The target is a bacterial toxin of the BrnT family.

Target sequence: MGVRFEWDPPKAAANLRTHRVSFAEAVTVLEDEFALTREDPDAVEEPRFVTLGLSSLGNLLVVVYAYREPDIIRVISAWKANKHQRVLYEEGRS

Starting minibinder sequence: HDTKKYENMMPQEVKKQLMKDIRKIKNIRVNGVQVAEEKKGEWYAFVFVTDKRKGERVARVFEAKSGRELGQKVLDAMEELSQ

Predicted structure:
């Protein structure tokens, strides 16, 4: 049974305009062995997760996502990591 | 698979151990694992693998009440997939 990524198309378009990150690139972060993942404390309706990691294009991104079914992952937002997040990521690699 | 070793591990430790243990299972390539614990009681794993025999990518989300239970659920599911 495969995985399906889903997202709201207007949200994806807004994210690309504002942050210059496509959700297609963002989902590749979830396969980064060195990524750092935590629960999003601001979530109210469903558990949300934040992953800081390298995309397949080599960009260090923050990705916010949830799931609806065991095989459906919903992408909510994504953006490039700031300087402090980059330091945190690099420290985890060493 | 003996998951007793998962007891008392932090989420990042469980993630690393799962990567190691899944690699031992035949016919599966692990592509990625993300693990998180919500408020010391709810554990989640996002597991991404390739079924080598079918050439299919598979991802699955797991919920558990502990890192040990999470490890057991993931490894059982990967063993089942490997069959």
């Amino acid at each position: 049974m495969g995985v399906r990524f889903e997202w709201d198309p207007p949200k994806a378009a807004a994210n690309l305009r504002t942050h210059r990150v496509s959700f297609a690139e963002a989902v590749t972060v979830l396969e980064d062995e060195f990524a750092l993942t935590r629960e999003d404390p601001d979530a109210v309706e469903e558990p949300r997760f934040v992953t800081l990691g390298l995309s397949s294009l080599g960009n260090l991104l923050v990705v916010v996502y949830a799931y609806r079914e065991p095989d459906i992952i919903r992408v909510i937002s994504a953006w490039k990591a700031n300087k402090h997040q980059r330091v945190l990521y690099e420290e985890g690699r060493s | 698979h003996d998951t007793k070793k998962y007891e008392n591990m932090m989420p990042q430790e469980v993630k690393k151990q799962l990567m190691k243990d899944i690699r031992k299972i035949k016919n599966i390539r692990v592509n990625g694992v993300q693990v998180a614990e919500e408020k010391k009681g709810e554990w989640y794993a996002f597991v991404f693998v390739t079924d080598k025999r079918k050439g299919e990518r598979v991802a699955r989300v797991f919920e558990a009440k502990s890192g040990r239970e999470l490890g057991q659920k993931v490894l059982d599911a990967m063993e089942e997939l490997s069959q």

All structures and changes in binding described here are computed predictions, not measurements.

## Variant 1: Val61Ile

Val61, on the binder's third strand, rests against target Tyr67 and Pro70 and shares a backbone hydrogen bond with Pro70. Val61Ile is a far poorer predicted binder than the starting sequence, which remains the working design. The variant cannot be placed reliably on the target, perhaps because this spot has little room for an extra methyl group.

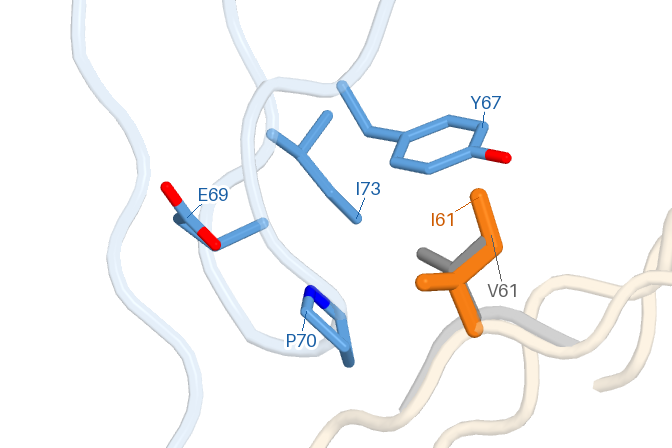
Val61Ile overlaid on the earlier pose, with the old side chain gray, the new one orange, and target Tyr67, Glu69, Pro70 and Ile73 blue. Dashes in these pictures mark polar contacts in a single prediction; the text goes by what most predictions agree on, which may be fewer bonds.

## Variant 2: Met19Lys

Met19, in the binder's first helix, lies against target Glu33. The calculation strongly disfavors Met19Lys and finds no convincing bound arrangement. Lysine beside glutamate looks attractive, but binder Arg23 already pairs with Glu33, so another positive charge may add little while sacrificing nonpolar contact.

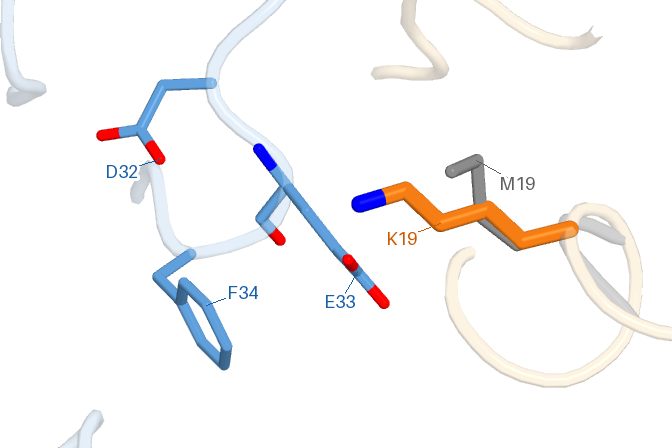
Met19Lys overlaid on the earlier pose, with target Asp32, Glu33 and Phe34.

## Variant 3: Phe48Glu

From the binder's second strand, Phe48 contacts target Phe5, Leu30, Glu31 and Ile73. Phe48Glu scores far below the working design, and its binding mode is uncertain. A carboxylate is probably costly to bury in this mostly hydrophobic patch, especially beside the acidic Glu31.

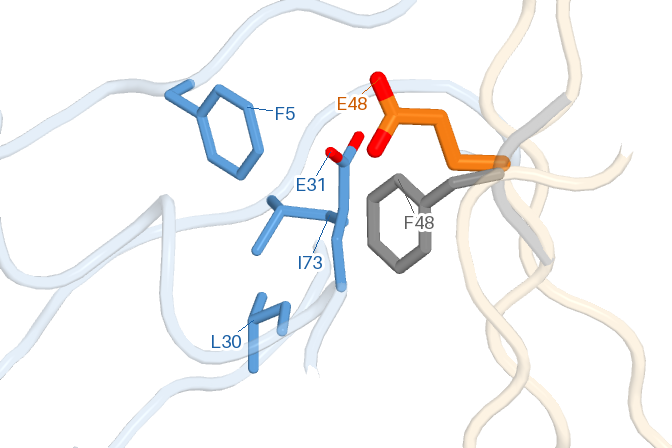
Phe48Glu overlaid on the earlier pose, with target Phe5, Leu30, Glu31 and Ile73.

## Variant 4: Gly32Tyr

Gly32, on the binder's first strand, only grazes target Leu30 and Glu31. Gly32Tyr is predicted to destabilize the complex severely, and no dependable structure emerges. Sparse contact need not mean free space: glycine may allow a close approach that a bulky ring blocks.

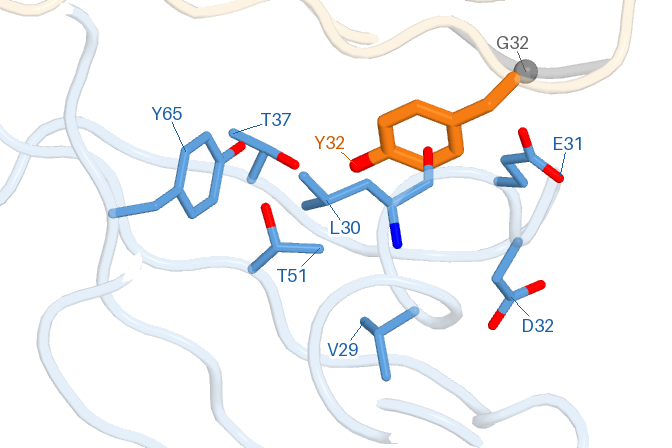
Gly32Tyr overlaid on the earlier pose, with target residues including Leu30, Glu31, Thr37 and Tyr65.

## Variant 5: His1Met

His1, at the binder's N-terminus, has no lasting contact with the target. The His1Met variant is a better predicted binder and becomes the working design. The methionine also makes no steady contact. Elsewhere, a close approach between the negative charges of binder Glu38 and target Glu39 disappears, but nothing clearly links this to the mutation.

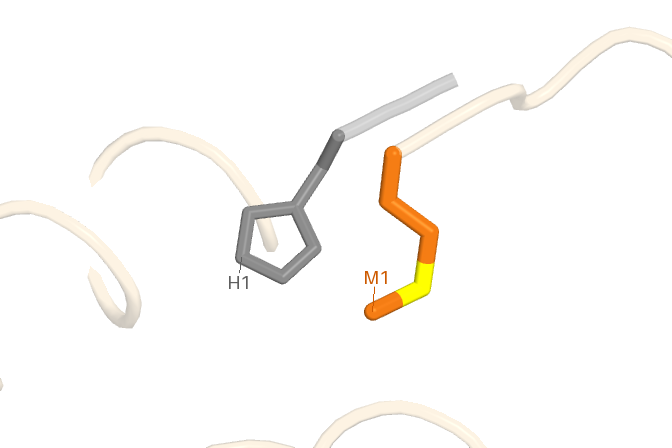
His1Met, with no target residue near enough to draw.

## Variant 6: Lys15Leu

Lys15, in the binder's first helix, donates hydrogen bonds to the backbone of target Glu33 and Ala35. With Lys15Leu, the design is expected to be a much weaker binder. Its position on the target is poorly defined, plausibly because a hydrocarbon side chain cannot supply those bonds.

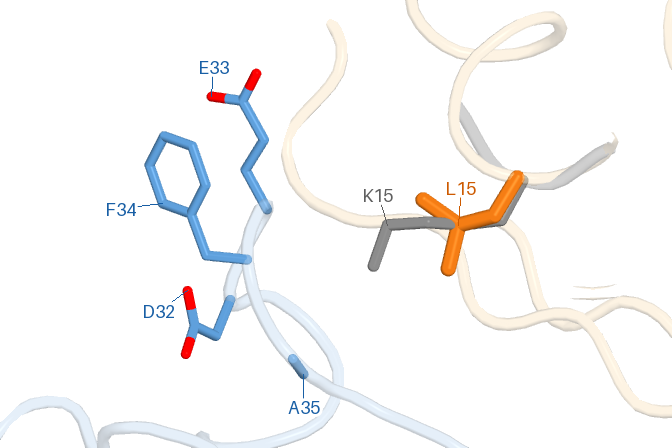
Lys15Leu overlaid on the earlier pose, with target Asp32, Glu33, Phe34 and Ala35.

## Variant 7: Phe46Gln

Phe46, on the binder's second strand, nestles among target Phe49, Tyr65, Tyr67 and Ile73. Phe46Gln is heavily disfavored by the calculation, leaving no trustworthy picture of the complex. A smaller, polar amide likely cannot replace the ring in this aromatic cluster.

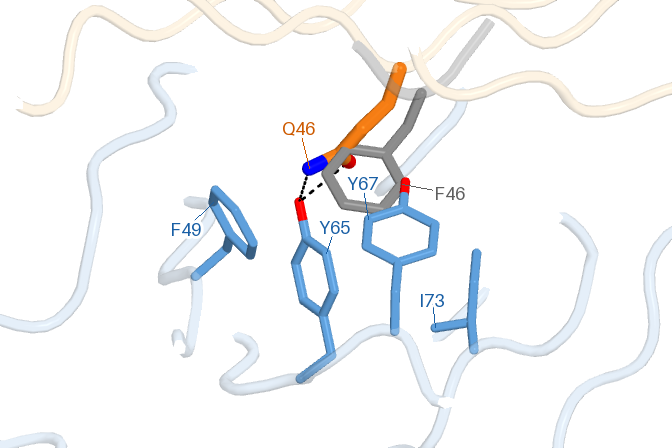
Phe46Gln with target Phe49, Tyr65, Tyr67 and Ile73.

## Variant 8: Lys15Arg

Lys15Arg keeps the positive charge of the binder residue that bonds to the backbone of target Glu33 and Ala35. It scores far below the working design and has no well-defined docking position. Charge alone appears insufficient, and arginine's broad, flat end may not fit where lysine's compact amino group does.

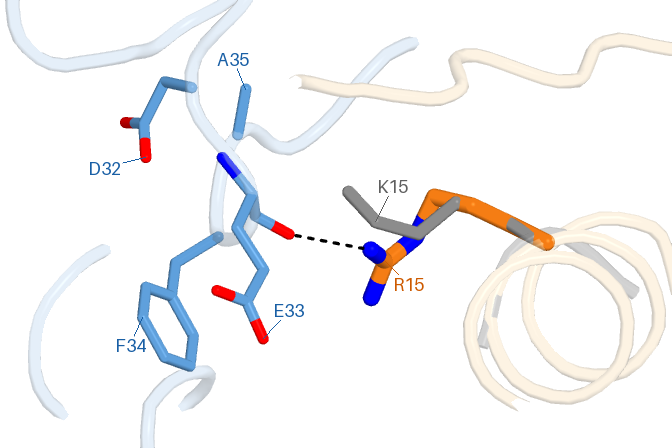
Lys15Arg with target Asp32, Glu33, Phe34 and Ala35.

## Variant 9: Glu42Lys

Glu42, on the binder's second strand, makes no consistent target contact. The calculation favors Glu42Lys, which joins His1Met in the working design. The lysine finds no steady partner either, so direct contacts do not explain the gain. One possibility is that the charge reversal suits the target's acidic binding surface at longer range.

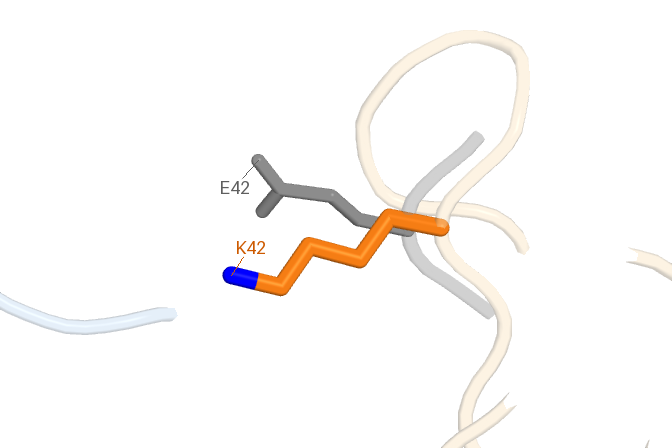
Glu42Lys, with no target residue near enough to draw.

## Variant 10: Lys15Val

Lys15Val puts a short, branched side chain in place of the binder lysine that reaches the backbone of target Glu33 and Ala35. The result is a poorer predicted binder. Valine keeps no regular contact with the target, and the missing hydrogen bonds are the likely cost.

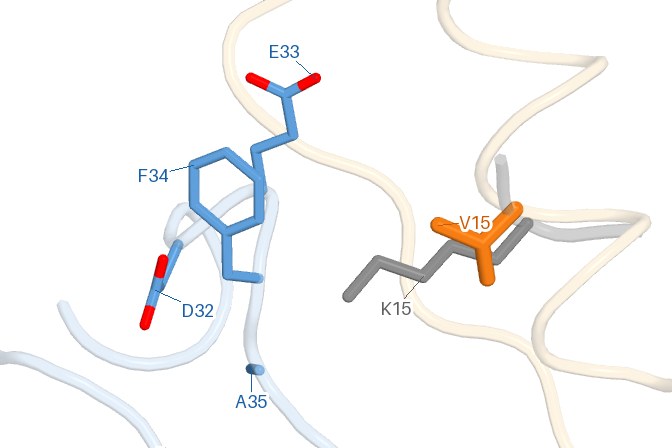
Lys15Val with target Asp32, Glu33, Phe34 and Ala35.

## Variant 11: Glu37Gln

Glu37, on the binder's first strand, just brushes target Glu39. Glu37Gln scores about level with the working design and is not kept. Glutamine makes the same marginal contact, suggesting that the original charges interact too weakly for neutralization to matter.

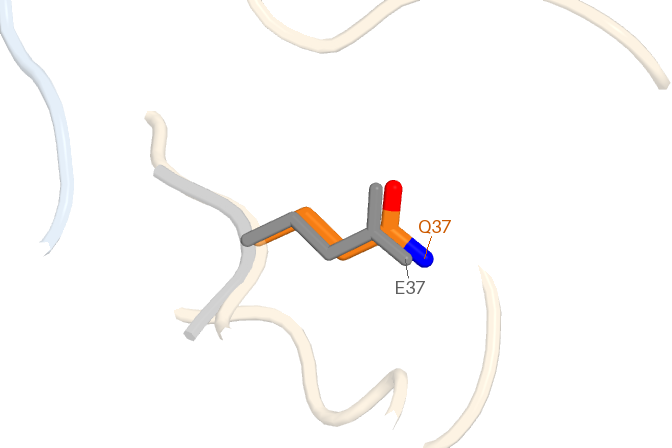
Glu37Gln, with no target residue near enough to draw.

## Variant 12: Glu63Tyr

Glu63, on the binder's third strand, touches and hydrogen-bonds to target Tyr67, but also sits near the negative charge of target Glu69. Glu63Tyr leaves predicted binding essentially unchanged and is set aside. The new tyrosine has no persistent target contact, so relief from repulsion may offset the lost interactions.

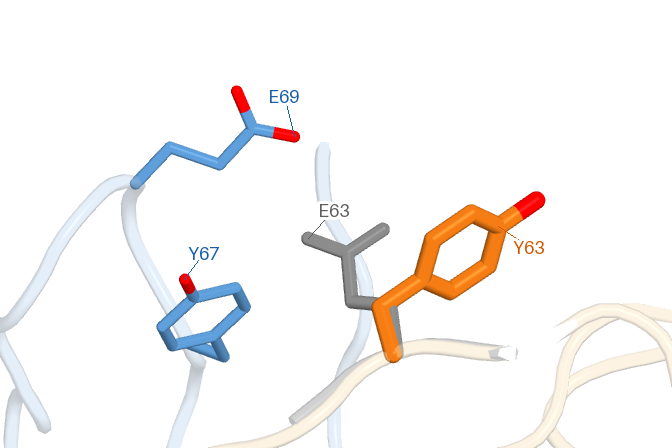
Glu63Tyr with target Tyr67 and Glu69.

## Variant 13: Lys15Phe

Lys15Phe places an aromatic ring where the binder hydrogen-bonds to the backbone of target Glu33 and Ala35. It is predicted to destabilize the complex. The ring only skims those residues, while binder Gln12 and Gln34 lose their hydrogen bonds to the backbone of target Ala35 and Asp32, respectively. Lysine may therefore help hold a wider polar network in place.

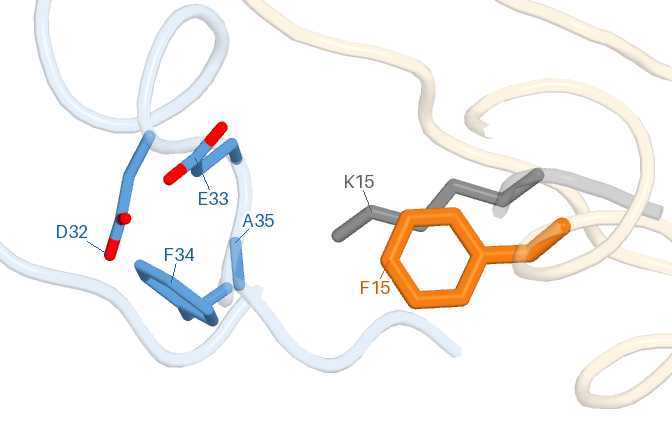
Lys15Phe with target Asp32, Glu33, Phe34 and Ala35.

## Variant 14: Glu38Thr

In the working design, Glu38 on the binder's first strand contacts target Glu39 and Pro47, with the two glutamate charges close together once more. The Glu38Thr variant is expected to be a stronger binder, and the mutation is carried forward. Threonine still rests against target Glu39, and the backbone of binder Lys39 gains a hydrogen bond to that residue. Removing the repulsion with a short residue well suited to strands probably lets this segment settle against the target.

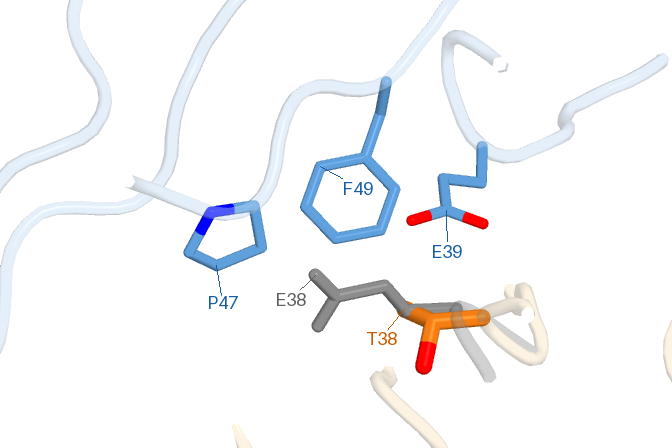
Glu38Thr with target Glu39, Pro47 and Phe49.

## Variant 15: Met19Ile

Met19Ile changes the binder helix residue that leans on target Glu33. The calculation shows no real preference, so methionine stays. Isoleucine preserves the contact. Taken with the lysine result, this suggests that nonpolar character matters more here than exact shape.

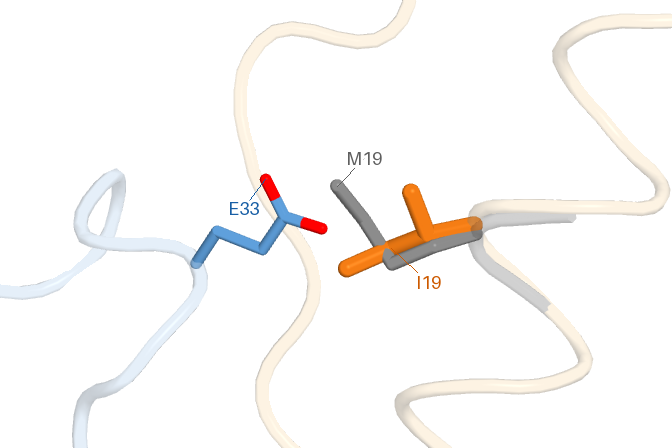
Met19Ile with target Glu33.

## Variant 16: Lys20Arg

Lys20, in the binder's first helix, has no stable partner on the target. Lys20Arg scores about the same as the working design and is not adopted. Arginine does not engage the target either, and with the charge conserved, the interface presumably feels little difference.

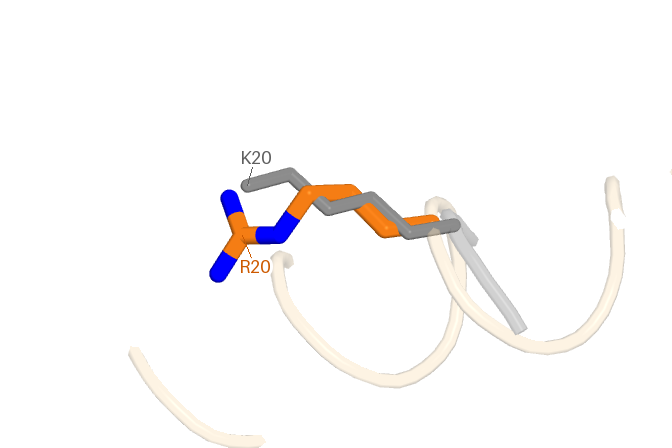
Lys20Arg, with no target residue near enough to draw.

## The resulting design and what the target wants

The best design carries His1Met/Glu38Thr/Glu42Lys. It is a far better predicted binder than the starting sequence, and its interface is modelled with confidence.

Final sequence: MDTKKYENMMPQEVKKQLMKDIRKIKNIRVNGVQVAETKKGKWYAFVFVTDKRKGERVARVFEAKSGRELGQKVLDAMEELSQ

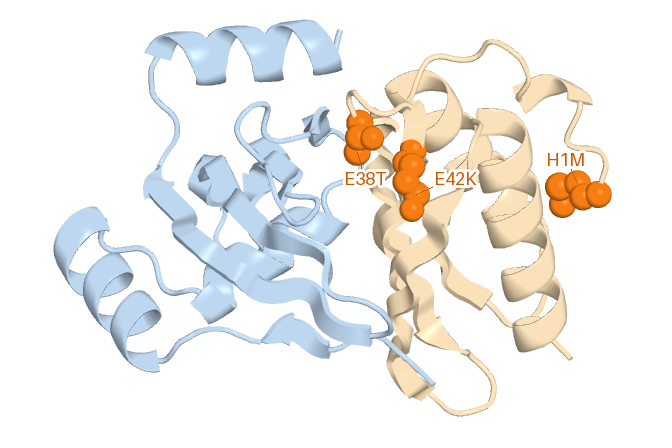
The whole final complex, with the target pale blue, the binder pale orange and the side chains changed by His1Met/Glu38Thr/Glu42Lys as orange spheres.

The predictions favor a binder whose sheet presents aromatic rings to the target's hydrophobic surface: Phe46 against target Phe49, Tyr65, Tyr67 and Ile73, and Phe48 against target Phe5 and Leu30. The polar or charged replacements tried at these positions are strongly disfavored, as is the added bulk tried at binder Gly32 and Val61.

Along the target stretch from Glu33 to Ala35, the calculation prefers lysine at binder position 15, probably for its hydrogen bonds to the backbone. Leucine, valine, phenylalanine and even arginine all fall short. Binder position 19 accepts nonpolar methionine or isoleucine, but not lysine. The modelled interface also includes hydrogen bonds from binder Gln12 and Gln34, packing by binder Tyr44, and salt bridges from binder Arg23 and Arg57 to target Glu33 and Glu31, although no variant tests these binder residues.

Near target Glu39, the predictions favor neutral threonine over glutamate at binder position 38. Removing an acid is not always enough, since the swaps at binder positions 37 and 63 make little difference. Outside the contact surface, binder Met1 and Lys42 are favored for less certain reasons. Overall, the predictions favor keeping the aromatic contacts and Lys15, leaving Gly32 and Val61 no larger, and avoiding a negative charge pressed against target Glu39.